# Redesigning a minibinder against CyaY

The target is the iron-sulfur cluster assembly protein CyaY from Bordetella bronchiseptica.

Target sequence: MTETEFLALVDQVLDSIESQADDWAAGLDVDIEATRSGNVLTLVFEDGTQVVVNAQAAMQELWVAARSGGFHYRYDGQHWNDTRGGPRLPDALSQICSEAAGVPVSVRL

Starting binder sequence: DERREILDQFSDNPFMRQVAFNALTLYEIMGGDEAALEAAIEEVDDVKRRMGGRFAEEFDRLRRLLPELARLRAQ

Modelled complex:
């Protein structure tokens, strides 16, 4: 994958996550603020808990920072796989964001 | 703030600046304690291992800088 193709994919993924977070805030009456600056998406939850999704273009990875740690994901043409063998990005973000929000939420990509 | 200014001067290599930004972001998100610092250092070490020796001096400098940057927040 070229760098240009990777960054376009990242843009689509971050837009999707941001849109889903906005939908949670509106539909589930949870206090979540999503902000985006370039290739960094920050989610701030009611208690001040943060989740950051960031691109690491040189490695062609998405990176997630959460209270539980930092996680790296690589795209295989279909899925974003955890480089350490953990849950794929949508499942990982679903768990991370549900814990931060205090209610079940789901991320679909 | 002082952290952003230090990071801006750390390296003119965009990749290394991103590694530094990610490590400090993780430190803050995890609560800014000793465990968070250990996780930030491991984040840097993990990326260094995957780069196969590239930018070794910059990785070593960043690894040493992280405790200093963390202490600046404690003031």
């Amino acid at each position: 994958m070229t760098e240009t193709e990777f960054l376009a994919l990242v843009d689509q993924v971050l837009d999707s996550i941001e849109s889903q977070a906005d939908d949670w805030a509106a539909g589930l009456d949870v206090d979540i603020e999503a902000t985006r600056s370039g290739n960094v998406l920050t989610l701030v939850f009611e208690d001040g808990t943060q989740v950051v999704v960031n691109a690491q273009a040189a490695m062609q990875e998405l990176w997630v920072a959460a209270r539980s740690g930092g996680f790296h994901y690589r795209y295989d043409g279909q899925h974003w796989n955890d480089t350490r063998g953990g849950p794929r990005l949508p499942d990982a973000l679903s768990q991370i964001c549900s814990e931060a929000a205090g209610v079940p939420v789901s991320v679909r990509l | 703030d002082e952290r952003r200014e230090i990071l801006d001067q750390f390296s003119d290599n965009p990749f290394m600046r991103q590694v530094a930004f990610n490590a400090l972001t993780l430190y803050e998100i995890m609560g800014g304690d000793e465990a968070a610092l250990e996780a930030a250092i491991e984040e840097v070490d993990d990326v260094k291992r995957r780069m196969g020796g590239r930018f070794a001096e910059e990785f070593d400098r960043l690894r040493r800088l992280l405790p200093e940057l963390a202490r600046l927040r404690a003031q």

All structures and binding effects described here are computed rather than measured, and would need confirming by experiment.

## Candidate 1

Binder asparagine 22 changes to glutamate, and aspartate 46 to alanine. Asn22 hydrogen-bonds to target Asn54 and rests on Trp63, while Asp46 forms a salt bridge with target Arg84. Our calculations indicate that the pair disfavors complex formation.

Glu22 keeps both partners, but Ala46 only grazes Arg84, and binder Arg50 loses its hydrogen bond to target His72. The missing charge pair may matter, though neither substitution is tested alone.

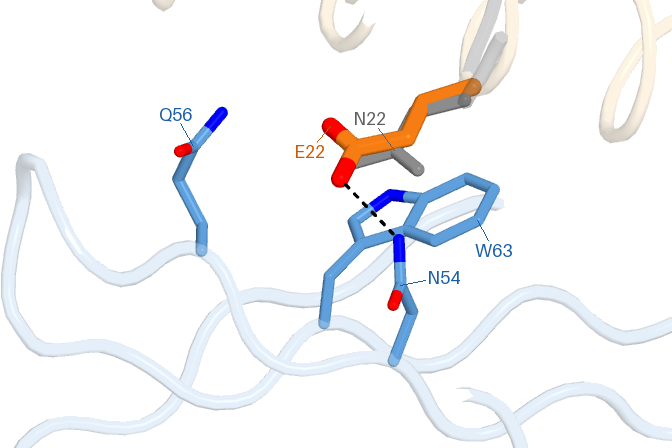
Asparagine 22 (gray) to glutamate (orange), with target Asn54, Gln56 and Trp63 in blue. The close-ups each come from a single predicted structure, whose polar contacts are dashed; some don't hold up in repeat predictions, and the text doesn't count them.

## Candidate 2

Binder leucine 26, which lies against target Trp63, Ala65, Gly69 and Gly70, changes to valine. Here the takeaway is that predicted binding holds about steady, so leucine stays.

The shorter valine reaches only Ala65 and Gly69. Contacts shift elsewhere too, and gains such as a salt bridge from binder Glu43 to target Arg84 may offset the losses.

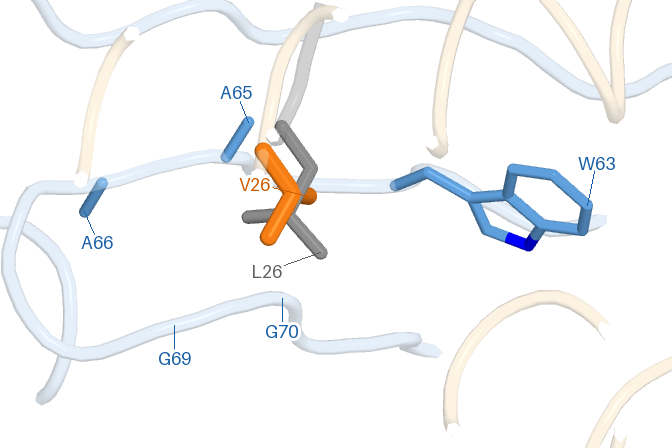
Leucine 26 to valine, beside target Trp63, Ala65, Gly69 and Gly70.

## Candidate 3

Binder isoleucine 29, nestled among target Gln50, Val52, Ala65 and Ala66, changes to methionine. The swap is expected to leave a weaker binder.

Met29 touches only Gln50 and Ala65. A flexible, unbranched chain probably fills this patch less snugly than isoleucine does.

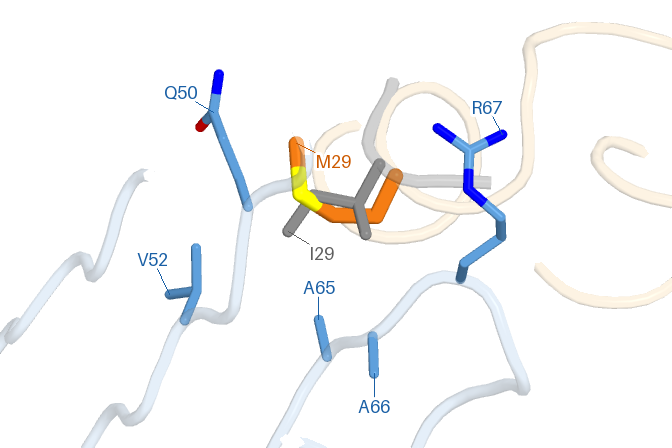
Isoleucine 29 to methionine, among target Gln50, Val52, Ala65 and Ala66.

## Candidate 4

Binder phenylalanine 15, in contact with target Gln56, Ala58 and Met59, changes to tryptophan. This variant is a stronger predicted binder and becomes the running best.

Trp15 itself touches only Ala58, but three contacts appear elsewhere. Binder Gln18 hydrogen-bonds to the backbone of target Ala57, binder Glu42 pairs with target Arg84, and binder Met51 meets target Ala58. The larger ring may help indirectly, by changing how the binder sits.

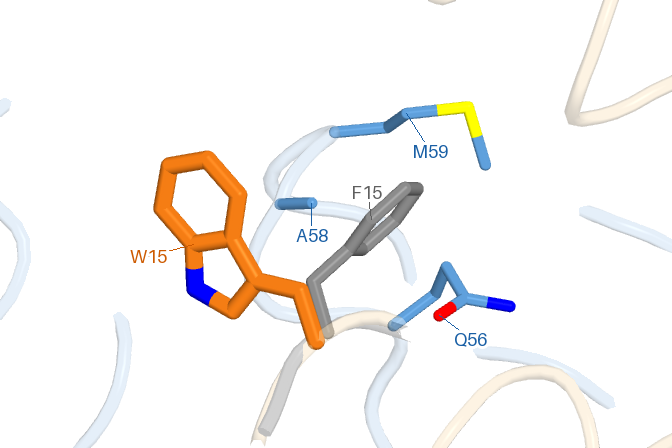
Phenylalanine 15 to tryptophan, near target Gln56, Ala58 and Met59.

## Candidate 5

Binder isoleucine 29, still against target Gln50, Val52, Ala65 and Ala66, changes to arginine. The calculations indicate that this strongly disfavors complex formation.

Arg29 keeps those neighbors and adds a hydrogen bond to Gln50, while binder Glu42 loses target Arg84. The new bond probably cannot repay the cost of drawing a charge out of water onto a largely nonpolar patch.

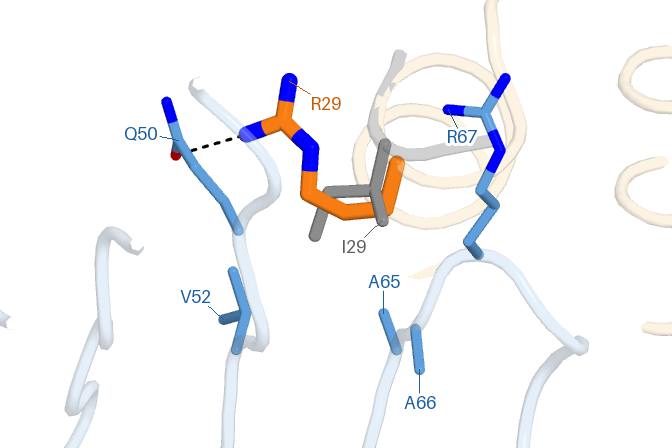
Isoleucine 29 to arginine, with target Gln50, Val52, Ala65 and Arg67.

## Candidate 6

Binder aspartate 46, salt-bridged to target Arg84 from the third helix, changes to glutamate. The upshot is that predicted binding deteriorates.

Glu46 preserves the bridge, but binder Glu42 loses its own to Arg84, and binder Arg50 no longer bonds to target His72. Even with the charge unchanged, extra length seems to unsettle this polar network.

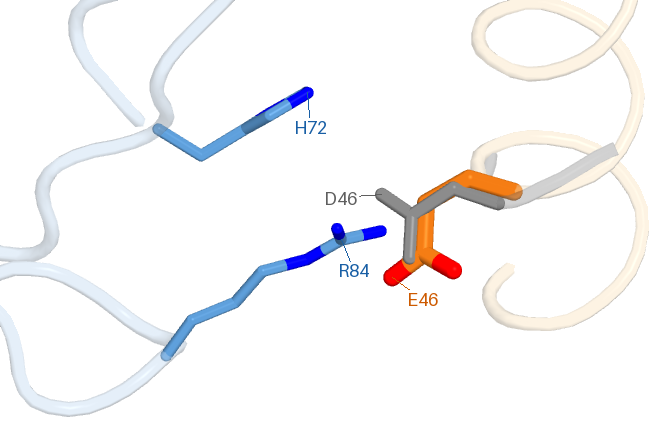
Aspartate 46 to glutamate, near target His72 and Arg84.

## Candidate 7

Binder phenylalanine 21, which leans on target Val40, changes to methionine. Swapping it in is predicted to weaken binding.

Met21 finds no lasting partner, and binder Gln18 loses contacts with target Gln56 and Ala57. The rigid ring may both cover Val40 and steady this stretch of the second helix against the target.

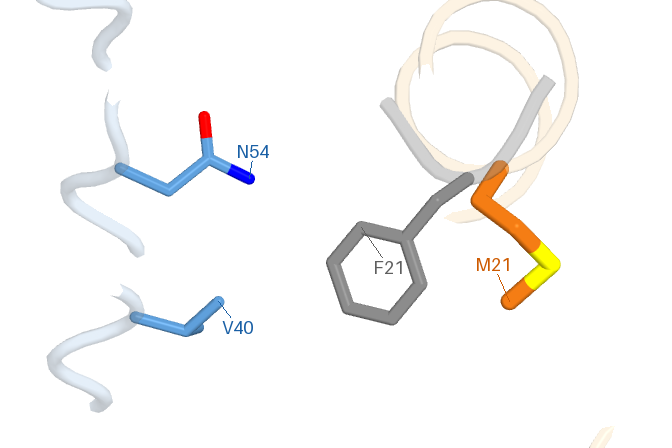
Phenylalanine 21 to methionine, beside target Val40 and Asn54.

## Candidate 8

Binder threonine 25, seated against target Val52 and Trp63, changes to tyrosine. Compared with the running best, this is a far weaker predicted binder.

Tyr25 retains only Val52, and binder Gln18, Phe21 and Met51 also lose contacts. Such widespread losses suggest that the ring is too bulky and displaces the binder.

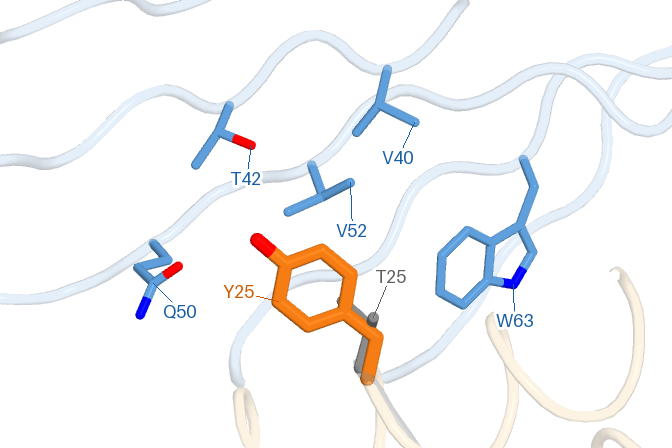
Threonine 25 to tyrosine, with target Val40, Val52 and Trp63.

## Candidate 9

Binder glutamine 18 changes to asparagine, and alanine 35 to glutamate. Gln18 touches target Gln56 and hydrogen-bonds to the backbone of Ala55 and Ala57, while Ala35 has no stable target contact. By our calculations, the combination disfavors complex formation.

Asn18 keeps the backbone bonds but leaves Gln56, and Glu35 stays unengaged. Binder Met30 and Glu42 lose target Arg67 and Arg84, respectively. Either substitution could be responsible.

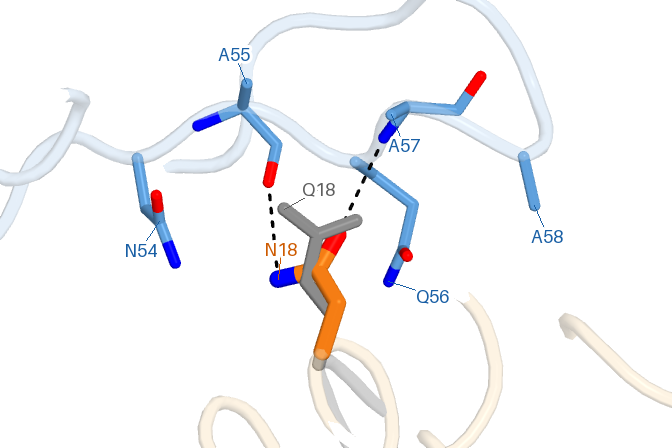
Glutamine 18 to asparagine, alongside target Ala55, Gln56 and Ala57.

## Candidate 10

Binder tryptophan 15 changes to phenylalanine, and isoleucine 29 to valine. Trp15 touches target Ala58, and Ile29 covers target Gln50, Val52, Ala65 and Ala66. In short, modelled binding worsens.

Phe15 regains target Gln56 and Met59, Val29 misses Val52, and binder Gln18 loses its bonds to the target backbone. Undoing the earlier tryptophan gain could explain the decline, so valine's share is uncertain.

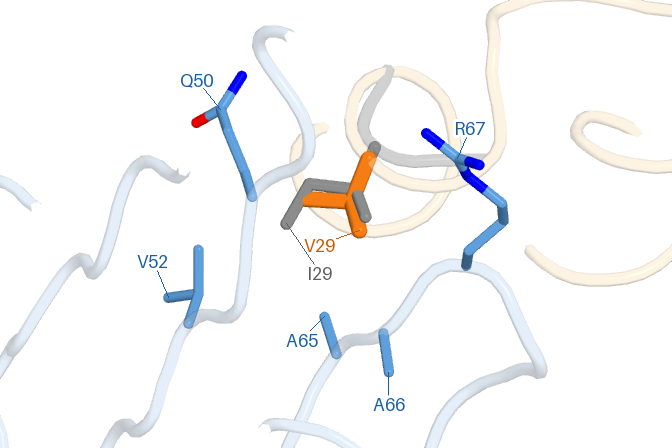
Isoleucine 29 to valine, among target Gln50, Val52, Ala65 and Ala66.

## Candidate 11

Binder arginine 50 changes to glutamate. On the target, Arg50 touches Met59, pairs with Glu61 and hydrogen-bonds to His72, although it lies near the positive Arg74. The exchange is expected to give a weaker binder.

Glu50 keeps Met59 but loses the polar bonds, and binder Glu42 parts from target Arg84. Turning attraction to Glu61 into repulsion is the likeliest cause.

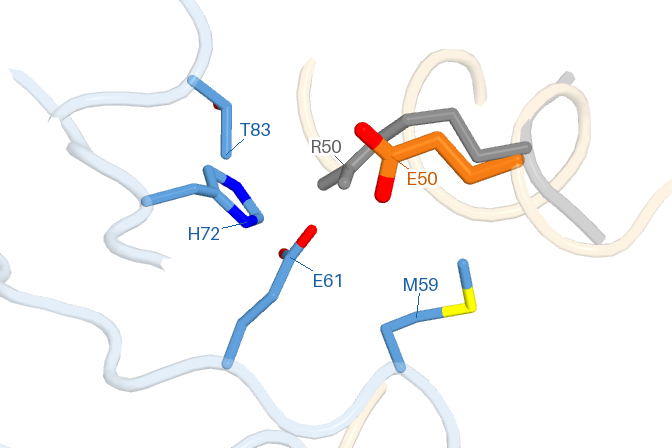
Arginine 50 to glutamate, near target Met59, Glu61 and His72.

## Candidate 12

Binder tryptophan 15 changes to phenylalanine, and glutamine 18 to arginine. Trp15 rests on target Ala58, while Gln18 engages target Ala55, Gln56 and Ala57. This variant is predicted to bind more weakly than the running best.

Phe15 again reaches target Gln56 and Met59. Arg18 trades the Ala57 bond for one to target Asn39, and binder Glu42 and Met51 lose their partners. Those two contacts arrived with tryptophan, so arginine need not be the cause.

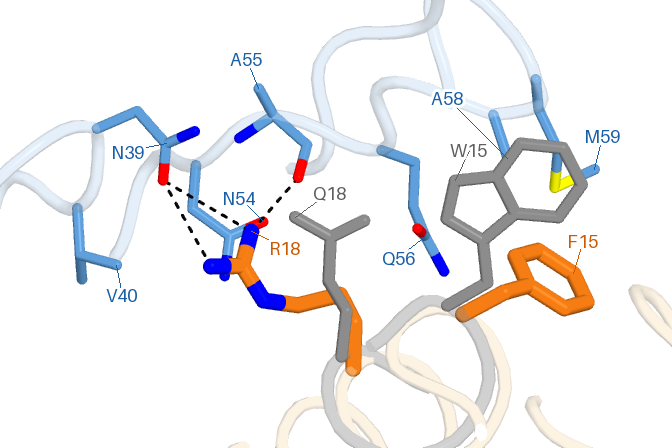
Glutamine 18 to arginine and tryptophan 15 to phenylalanine, with target Asn39, Ala55, Gln56, Ala58 and Met59.

## Candidate 13

Binder phenylalanine 21 changes to tyrosine, and asparagine 22 to serine. Phe21 touches target Val40, while Asn22 bonds to target Asn54 and lies on Trp63. The calculations show complex formation to be much less favorable.

Tyr21 has no persistent contact, Ser22 keeps only Trp63, and binder Thr25 slips off target Val52. Serine may be too short to reach Asn54, and tyrosine's hydroxyl may fit poorly, but their effects cannot be separated.

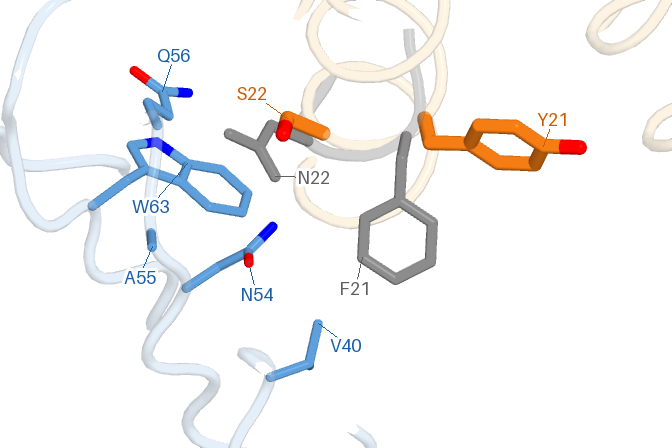
Asparagine 22 to serine and phenylalanine 21 to tyrosine, with target Val40, Asn54 and Trp63.

## Candidate 14

Binder asparagine 22 changes to glutamate, and glutamate 42 to glutamine. Asn22 contacts target Asn54 and Trp63, and Glu42 pairs with target Arg84. The takeaway is a decline in predicted binding.

Glu22 keeps its partners and adds a hydrogen bond to target Gln56, but neutral Gln42 disengages. Binder Arg50 loses target His72, as in the earlier Glu22 candidate. Both candidates also remove an acid near Arg84, so either substitution could explain the result.

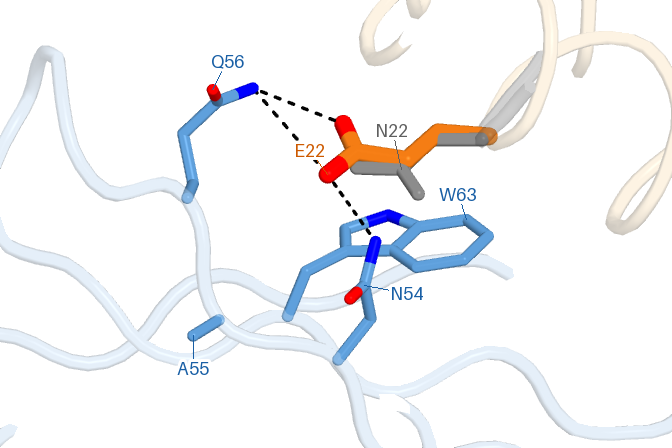
Asparagine 22 to glutamate, beside target Asn54, Gln56 and Trp63.

## Candidate 15

Binder tryptophan 15 changes to phenylalanine, and glutamine 18 to asparagine. Trp15 touches target Ala58, while Gln18 meets target Gln56 and the backbone of Ala55 and Ala57. Swapping in both is predicted to make a stronger binder, which becomes the running best.

Phe15 covers target Ala58 and Met59. Asn18 hydrogen-bonds to target Asn54, Gln56 and the Ala55 backbone, and binder Phe21 now reaches Asn54 too. Each substitution has appeared in poorer combinations, which suggests that the shorter amide fits best with the smaller ring one helical turn away.

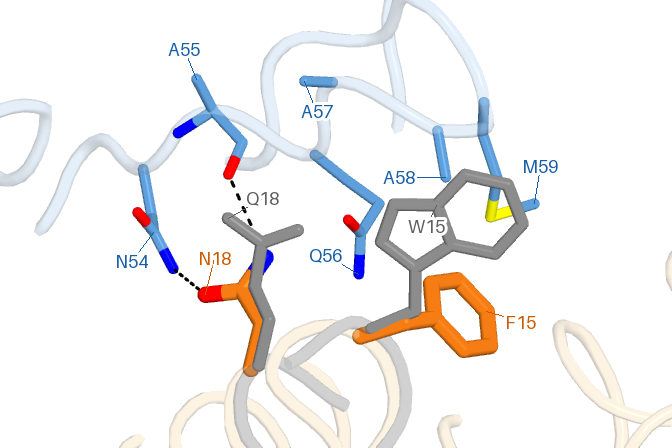
Glutamine 18 to asparagine and tryptophan 15 to phenylalanine, with target Asn54, Ala55, Gln56, Ala58 and Met59.

## Candidate 16

Binder phenylalanine 15 changes to serine, and methionine 30 to glutamine. Phe15 sits on target Ala58 and Met59, and Met30 on target Arg67. Relative to the running best, this is a much weaker predicted binder.

Ser15 makes a backbone hydrogen bond with target Gln56, and Gln30 stays on Arg67 and bonds to its backbone. Binder Thr25 and Leu26 both leave target Trp63. The new bonds probably cannot replace the lost nonpolar packing, though each substitution's share is unknown.

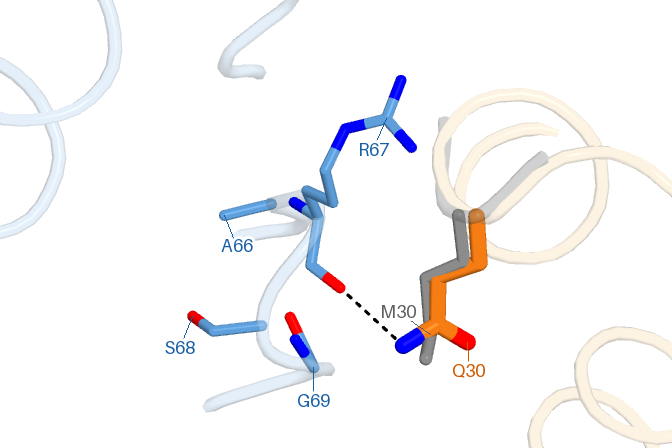
Methionine 30 to glutamine, near target Ala66, Arg67, Ser68 and Gly69.

## The resulting design

Candidate 15 is the overall best, with a confidently modelled interface and far better predicted binding than the start. Because position 15 returns to phenylalanine, its only net substitution is glutamine 18 to asparagine.

Final binder sequence: DERREILDQFSDNPFMRNVAFNALTLYEIMGGDEAALEAAIEEVDDVKRRMGGRFAEEFDRLRRLLPELARLRAQ

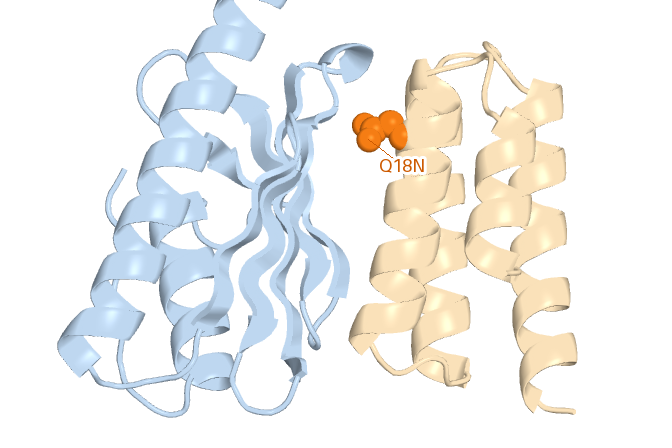
The final complex, with the target pale blue, the binder pale orange and the changed side chain, Asn18, as orange spheres.

## What CyaY wants from a binder

Along the binder's second helix, the predictions favor aromatic rings at 15 and 21, over target Ala58 and Val40, respectively. They favor short amides at 18 and 22 for bonding around target Asn54, with Asn18 accompanied by Phe15. Further along, they prefer a small residue at 25 and isoleucine at 29, against the target surface formed by Val52, Trp63 and Ala65. Binder position 26 accepts leucine or valine.

On the third helix, the favored design keeps Arg50 opposite target Glu61, Glu43 against target Trp63 and His72, and the original acids at 42 and 46.

The predictions argue against bulk at binder position 25, methionine at 21 or 29, arginine at 29, a longer acid at 46 and negative charge at 50. They also caution against giving up nonpolar packing for extra hydrogen bonds.